# Mutations in a minibinder against a DUF6948 domain-containing protein

The target was a DUF6948 domain-containing protein from Alphaproteobacteria.

Target sequence: MTEQTQTTHPEVGKYCIIRTYSAGVHAGTVAQVSADWHQVTLNASRRIWRWEGAFTLSAVSQTGIDIETSRVAVVVPVIYLNDVIEIIPTTSQARATIEAAHG

Starting minibinder: SRIIEINRDELARNPVAAAREIARRLGFEEADRLSAKDAVPIAAFAMAEIDGGDDRESERYRREMASIERMFRESGSSLLRRVYEKLRQ

The two are predicted to dock like this:
Amino acid sequence: MTEQTQTTHPEVGKYCIIRTYSAGVHAGTVAQVSADWHQVTLNASRRIWRWEGAFTLSAVSQTGIDIETSRVAVVVPVIYLNDVIEIIPTTSQARATIEAAHG
Amino acid sequence: SRIIEINRDELARNPVAAAREIARRLGFEEADRLSAKDAVPIAAFAMAEIDGGDDRESERYRREMASIERMFRESGSSLLRRVYEKLRQ
């Protein structure tokens, strides 16, 4: 008898901001996180090229972005991110600003 | 009472359109004229309600809802204030 099935990362199913070492910042719904947390699959993901209205990604995760001055890419159905260094769940307020931004 | 059913995937994919639909279902004729900026507080409220679940008594949920209420108040929009009052019922 071995250990049971998968161990689901607590952020799977949640909308998160993902910071990567060299592939930028992305936001989407976490579909999968590798055991060492360095690889993340996001659904309905948008790359955040520039965020305004907050200085840090921690602040962005709480209050969101200024949708008029920030630069957020069009949504992609799925992205596979490597070299992840931060997985930051967002508030509903923050999510709404990121998803409402025009791509 | 508030009875608003919105598709979770549609809310995520097009939060501005979802916010306009919510306002329309609440009876506001001005719903289609909501700007993207003014649609954000309504979309945030809907997202918080869908994701709230059993967490509604937590300090985190109350803090999040207070921030959303501030978005409505700071808009300066009488429409958004009227929408918020119906959403809270």
């Amino acid at each position: 008898m071995t250990e049971q099935t998968q161990t689901t990362h607590p952020e799977v199913g949640k909308y998160c901001i993902i910071r990567t070492y060299s592939a930028g910042v992305h936001a989407g719904t976490v579909a999968q996180v590798s055991a060492d947390w360095h690889q993340v699959t996001l659904n309905a993901s948008r790359r955040i090229w520039r965020w305004e209205g907050a200085f840090t990604l921690s602040a962005v995760s709480q209050t969101g972005i200024d949708i008029e001055t920030s630069r957020v890419a069009v949504v992609v159905p799925v992205i596979y991110l490597n070299d992840v260094i931060e997985i930051i769940p967002t508030t509903s307020q923050a999510r709404a600003t990121i998803e409402a931004a025009h791509g | 009472s508030r009875i608003i059913e919105i598709n979770r995937d549609e809310l995520a994919r097009n939060p501005v359109a979802a916010a306009r639909e919510i306002a329309r279902r609440l009876g506001f004729e001005e719903a289609d004229r909501l700007s993207a900026k003014d649609a954000v507080p309504i979309a945030a409220f809907a997202m918080a309600e869908i994701d709230g679940g059993d967490d509604r008594e937590s300090e985190r949920y109350r803090r999040e809802m207070a921030s959303i209420e501030r978005m409505f108040r700071e808009s300066g929009s009488s429409l958004l204030r009227r929408v918020y009052e119906k959403l809270r019922q």

All structures and changes in binding described here were predicted, not measured.

## 1. Positions 15, 37 and 44

A binder with arginine in place of Pro15, aspartate in place of Lys37 and valine in place of Ala44 underperformed the starting design in silico. Pro15, in helix 2, had rested against the target's Glu99 and Ala100, while the two helix 3 residues had only grazed the target. The mutant could not be placed reliably, leaving the cause open.

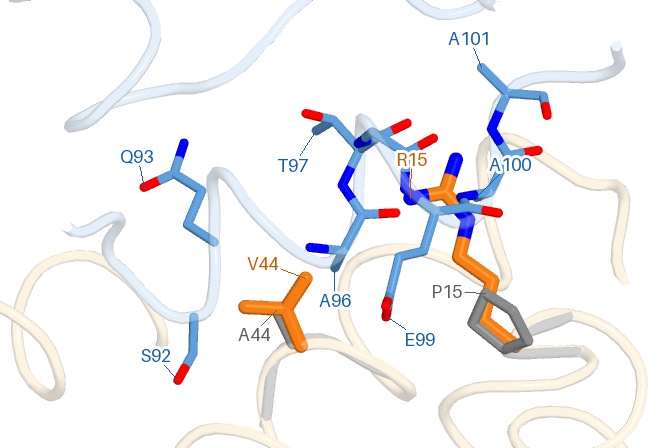
Arg15 and Val44 overlaid on the earlier pose near target Ser92, Ala96 and Ala100, with old side chains gray, new ones orange and target residues blue. Dashes in these pictures mark polar contacts in a single prediction; the discussion ignores those that don't recur across predictions.

## 2. Positions 12, 16 and 44

Methionine in place of Ala12, glutamate in place of Val16 and glycine in place of Ala44 were together predicted to impair binding. The binding geometry became uncertain. Val16 had made a nonpolar contact with the target's Ala100, which a charge may have suited poorly, and glycine may have loosened helix 3.

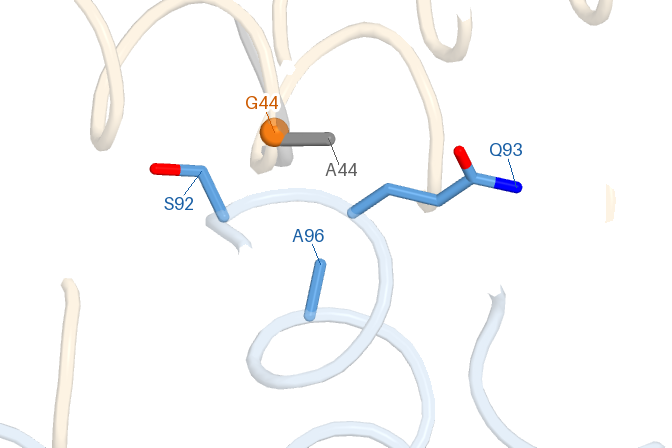
Gly44 overlaid on the earlier pose beside target Ser92, Gln93 and Ala96.

## 3. Positions 7, 33 and 48

With aspartate in place of Asn7, glutamate in place of Arg33 and glutamine in place of Ala48, the mutant came out ahead in the prediction and became the current lead. In helix 3, Ala48 had formed a backbone hydrogen bond with the target's Ser92, and Gln48 also hydrogen-bonded to that serine. Neither loop position, 7 or 33, had a lasting target contact before or after, but their contribution could not be excluded.

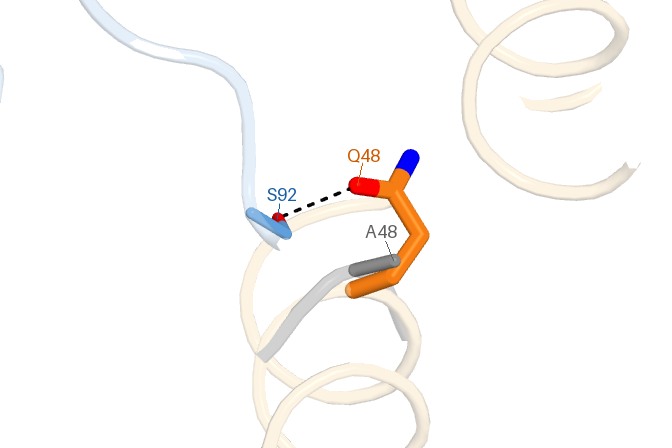
Glutamine in place of Ala48, with target Ser92.

## 4. Position 12

Phenylalanine in place of Ala12 left predicted binding essentially unchanged and was not kept. The helix 1 alanine had only brushed the target's Arg95 and Glu99. The ring lay against Arg95, but the binder's Asp51 lost its salt bridge to that arginine, so the two effects may have cancelled.

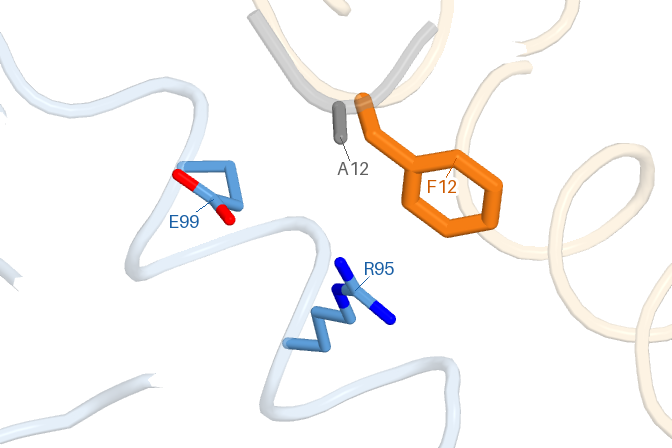
Phenylalanine in place of Ala12, with target Arg95 and Glu99.

## 5. Positions 16, 64 and 71

Isoleucine in place of Val16, threonine in place of Glu64 and glutamine in place of Met71 were predicted to destabilize the complex greatly. No dependable binding arrangement emerged. In helix 4, Glu64 had contacted the target's Thr91 and hydrogen-bonded to Ser92 and its backbone, while Met71 had lain against Gln93. The shorter, uncharged threonine may have been unable to supply those bonds.

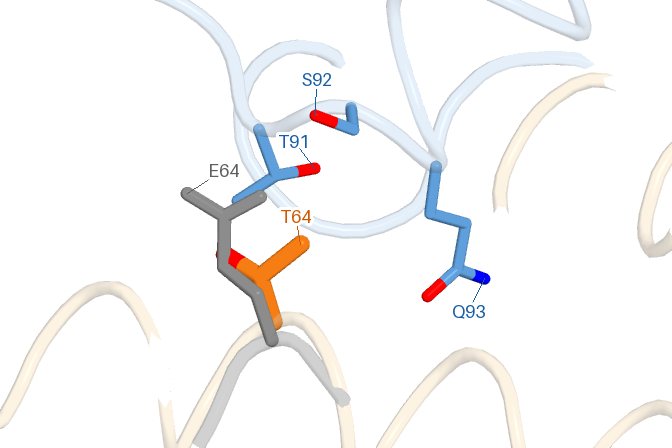
Thr64 overlaid on the earlier pose beside target Thr91, Ser92 and Gln93.

## 6. Positions 36, 40 and 44

The mutant carrying proline in place of Ala36, alanine in place of Val40 and glycine in place of Ala44 fell far behind in the prediction. Its position on the target was unresolved. All three mutations lay in helix 3, where Val40 had covered the target's Ala96 and Thr97 and the alanines had made only slight contact. Lost nonpolar surface and a less stable helix were both plausible causes.

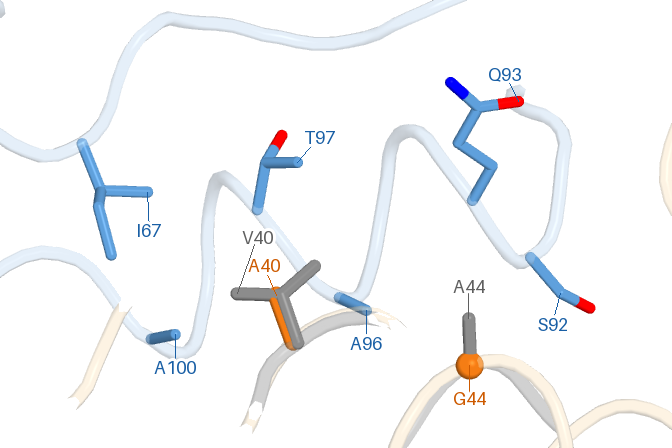
Ala40 and Gly44 overlaid on the earlier pose near target Gln93, Ala96 and Thr97.

## 7. Position 48

Leucine in place of Gln48 was predicted to improve binding greatly, and this mutant became the current lead. Glutamine's hydrogen bond to the target's Ser92 gave way to one from the leucine backbone, and the binder's Ala44 settled against the target's Gln93. A polar side chain therefore appeared unnecessary here. Leucine, which is nonpolar and favors helices, may have seated helix 3 better.

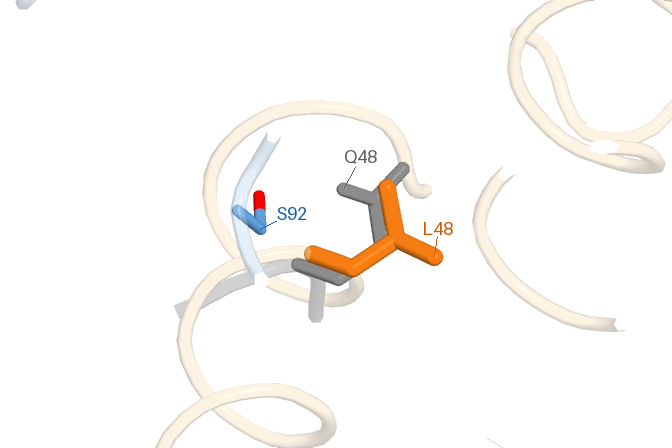
Leucine in place of Gln48, with target Ser92.

## 8. Positions 32, 51 and 81

Glycine in place of Asp32, glutamate in place of Asp51 and lysine in place of Arg81 performed about as well as the current lead in silico and were not adopted. In helix 3, Asp51 now only grazed the target's Arg95, whereas the longer glutamate hydrogen-bonded to Ser92, with no net gain for the mutant. Positions 32 (a loop) and 81 (helix 5) remained without persistent target contacts.

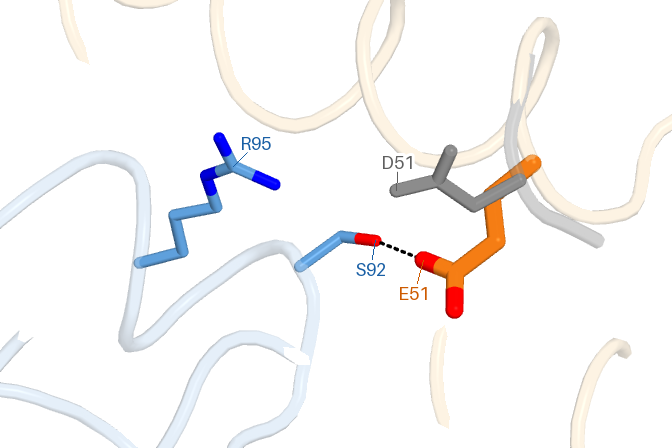
Glutamate in place of Asp51, with target Ser92 and Arg95.

## 9. Positions 15, 64 and 68

A mutant with arginine in place of Pro15, glutamine in place of Glu64 and leucine in place of Ile68 underperformed severely in silico. It could not be positioned with confidence. The binder's Ile68 had barely reached the target's Gln93, but the other two mutations altered firm contacts: the compact proline against Glu99 and Ala100, and the carboxylate at Thr91 and Ser92. Either change could have been costly.

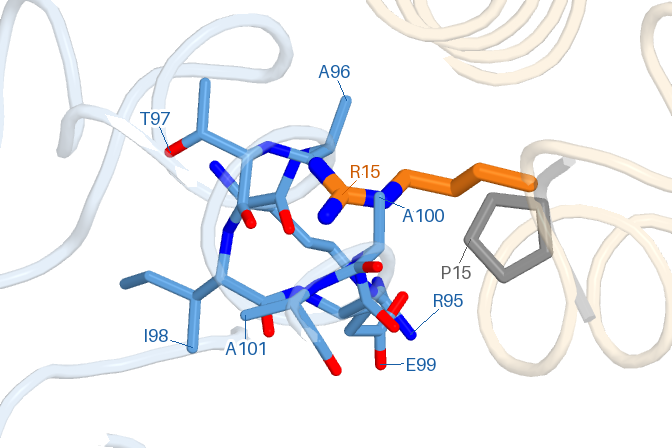
Arg15 overlaid on the earlier pose near target Ala96, Glu99 and Ala100.

## 10. Position 64

Tyrosine in place of Glu64 was predicted to impair binding severely. This mutation alone left the model without a reliable binding mode. A carboxylate is a good acceptor for a backbone NH, and the bulky ring probably could not reproduce glutamate's hydrogen bond to the backbone of the target's Ser92 or its fit against Thr91.

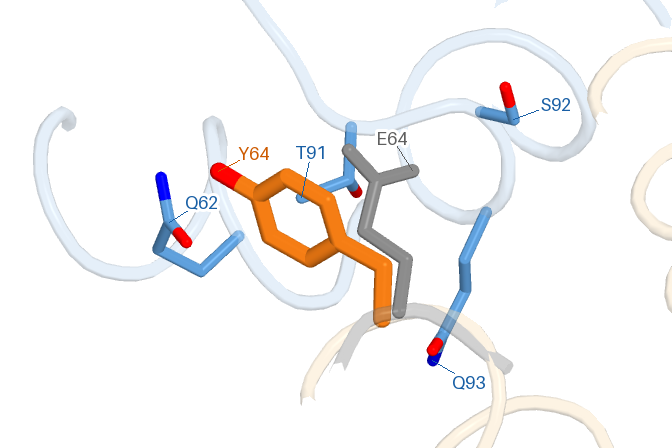
Tyr64 overlaid on the earlier pose near target Gln62, Thr91, Ser92 and Gln93.

## 11. Positions 6, 50 and 67

Threonine in place of Ile6, leucine in place of Ile50 and glycine in place of Ser67 were predicted to stabilize the complex, and all three passed into the current lead. The contacts did not explain the gain. Ser67, in helix 4, had hydrogen-bonded to the target's Gln93, which glycine only skimmed, and the binder's Ala44 lost its close contact with Gln93 too. Positions 6 (a loop) and 50 (helix 3) had no steady partner on the target in either design.

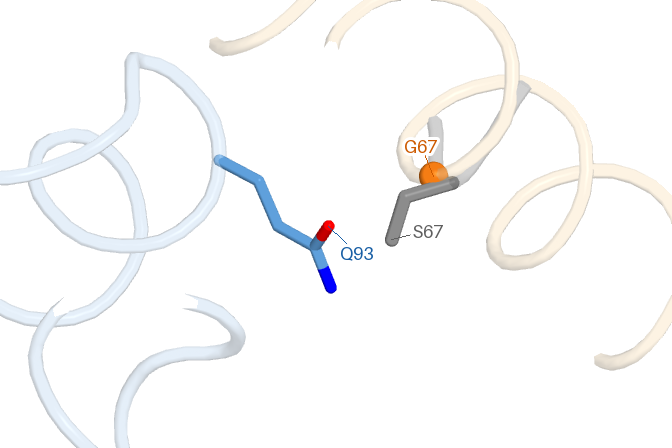
Glycine in place of the binder's Ser67, with target Gln93.

## 12. Positions 12, 60 and 67

With leucine in place of Ala12, methionine in place of Arg60 and tryptophan in place of Gly67, the mutant came out far behind in the prediction. Yet Leu12 gained contact with the target's Arg95, and the binder's Val16 closed against Ala100. Trp67 touched the target's Gln93 as lightly as glycine had, and position 60 in helix 4 still made no lasting contact. These contacts left the loss unexplained.

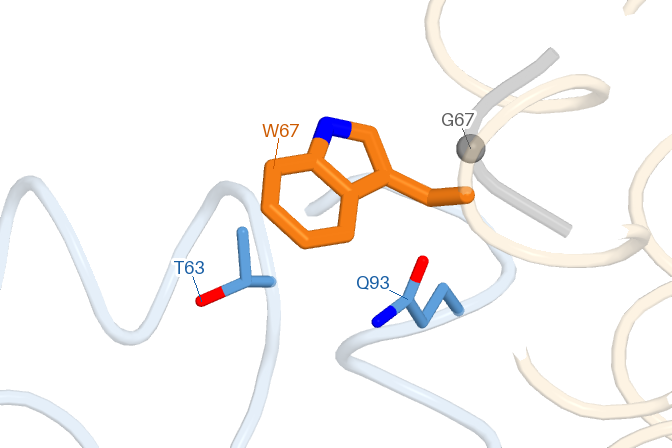
Tryptophan in place of the binder's Gly67, with target Thr63 and Gln93.

## 13. Positions 47, 51 and 84

Leucine in place of Met47, glutamate in place of Asp51 and isoleucine in place of Tyr84 were predicted to destabilize the complex. Met47, in helix 3, had spanned the target's Arg95 and Ala96, whereas the shorter, branched leucine retained only Arg95. That loss may have outweighed a new salt bridge from Glu51 to Arg95 and Ala44's restored contact with the target's Gln93. Position 84, in helix 5, did not engage the target but could have affected the fold.

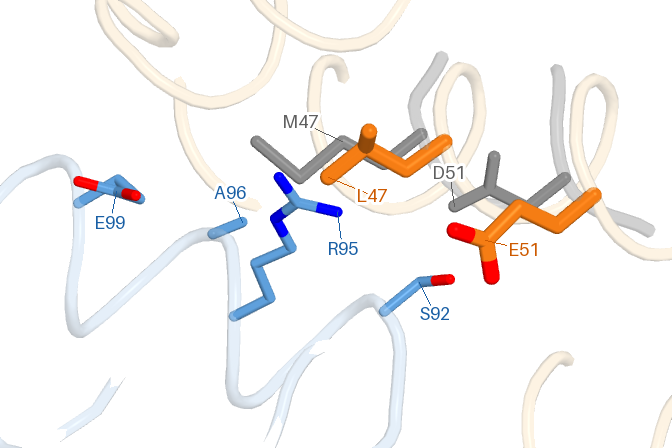
Leu47 and Glu51 with target Ser92, Arg95, Ala96 and Glu99.

## 14. Position 64

Leucine in place of Glu64 greatly underperformed the current lead in silico. As with tyrosine, the placement on the target became unreliable. A leucine side chain cannot hydrogen-bond to the backbone of the target's Ser92, so this result suggested that nonpolar contact with Thr91 could not replace the carboxylate.

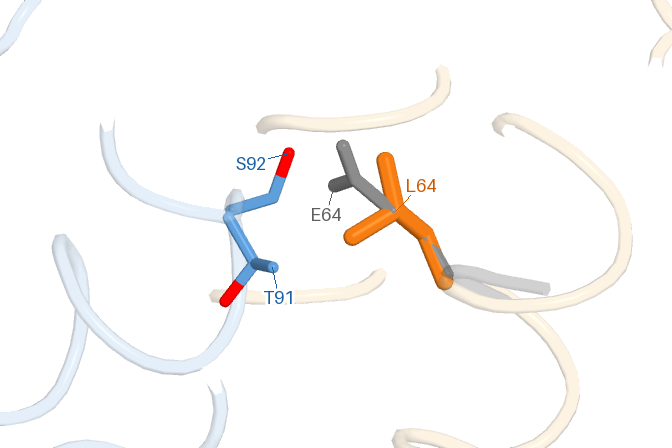
Leu64 overlaid on the earlier pose beside target Thr91 and Ser92.

## 15. Positions 37, 48 and 68

Glycine in place of Lys37, isoleucine in place of Leu48 and valine in place of Ile68 were predicted to impair binding sharply. Leu48 by now only grazed the target's Ser92, while in the mutant both Ile48 and Met47 pressed against it. Position 37 lost a faint contact with the target's Glu68 but kept one with Ile67, and Val68 still brushed Gln93. Such changes did not account for the loss, although all three new residues favor helices less than those they replaced.

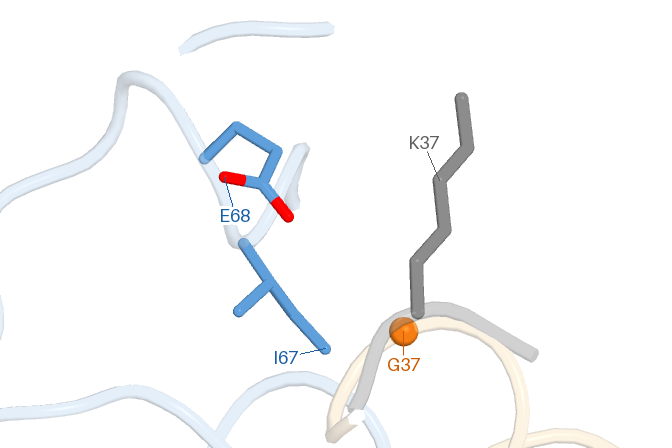
Glycine in place of Lys37, with target Ile67 and Glu68.

## 16. Position 71

Glutamine in place of Met71 came out behind in the prediction. Both side chains lay against the target's Gln93, so the contact itself survived. Methionine's nonpolar chain probably suited it better than an amide, which is costly to shield from water without a compensating hydrogen bond.

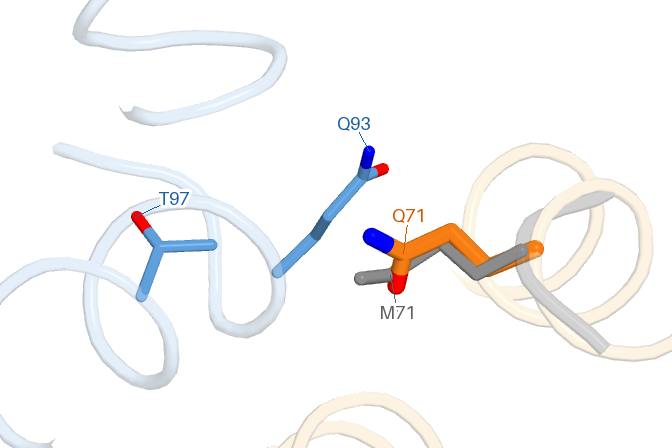
Glutamine in place of Met71, with target Gln93 and Thr97.

## 17. Positions 37, 64 and 71

Alanine in place of Lys37, aspartate in place of Glu64 and leucine in place of Met71 were predicted to destabilize the complex substantially. Asp64 contacted the target's Thr91 and Ser92 and hydrogen-bonded to the serine and its backbone, and Leu71 still met Gln93. However, position 37 lost its light contacts with the target's Ile67 and Glu68, and the binder's Val40 came away from Ala96. The shorter acid may have shifted the binder, but its effect was not isolated.

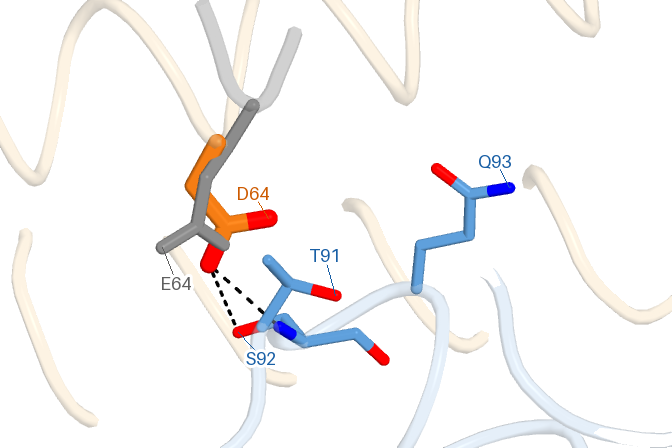
Aspartate in place of Glu64, with target Thr91, Ser92 and Gln93.

## The resulting design and what the predictions favor

The best design overall was mutant 11, which carried Thr6, Asp7, Glu33, Leu48, Leu50 and Gly67. It far outperformed the starting design in silico, and its interface was modelled with confidence.

Final sequence: SRIIETDRDELARNPVAAAREIARRLGFEEADELSAKDAVPIAAFAMLELDGGDDRESERYRREMAGIERMFRESGSSLLRRVYEKLRQ

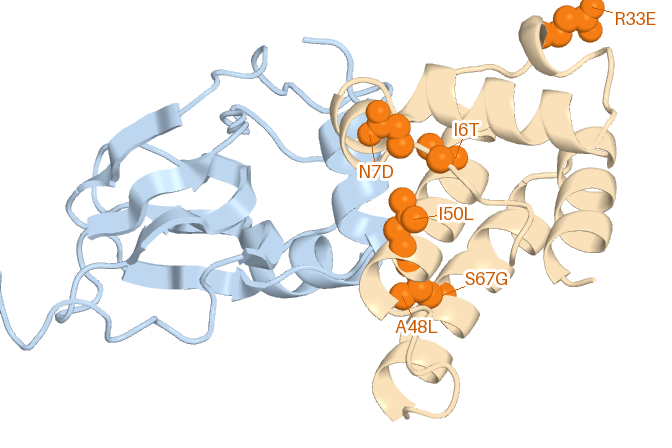
The final complex, with the target pale blue, the binder pale orange and side chains that differ from the start as orange spheres.

The predictions favored a binder that covered the target's Thr91 and the helix from Ser92 to Ala100 with one polar anchor and several nonpolar side chains. The anchor was Glu64, against Thr91 and hydrogen-bonded to the Ser92 backbone. Tyrosine and leucine were each strongly disfavored there, as were the combinations containing threonine, glutamine or aspartate.

The nonpolar contacts came from Met71 on the target's Gln93, Met47 on Arg95 and Ala96, Val40 on Ala96 and Thr97, and Pro15 on Glu99 and Ala100. Methionine was preferred to glutamine at position 71. Support for the two methionines over leucine, and for Val40 and Pro15, came only from combined mutations. Beside the target's Ser92, leucine in place of Gln48 gave the only large predicted gain traceable to one mutation.

Added contacts with Arg95 or Ser92 did not reliably help. The predictions favored leaving the five main contact residues intact and, more tentatively, avoiding glycine or proline at the helix 3 positions facing the target.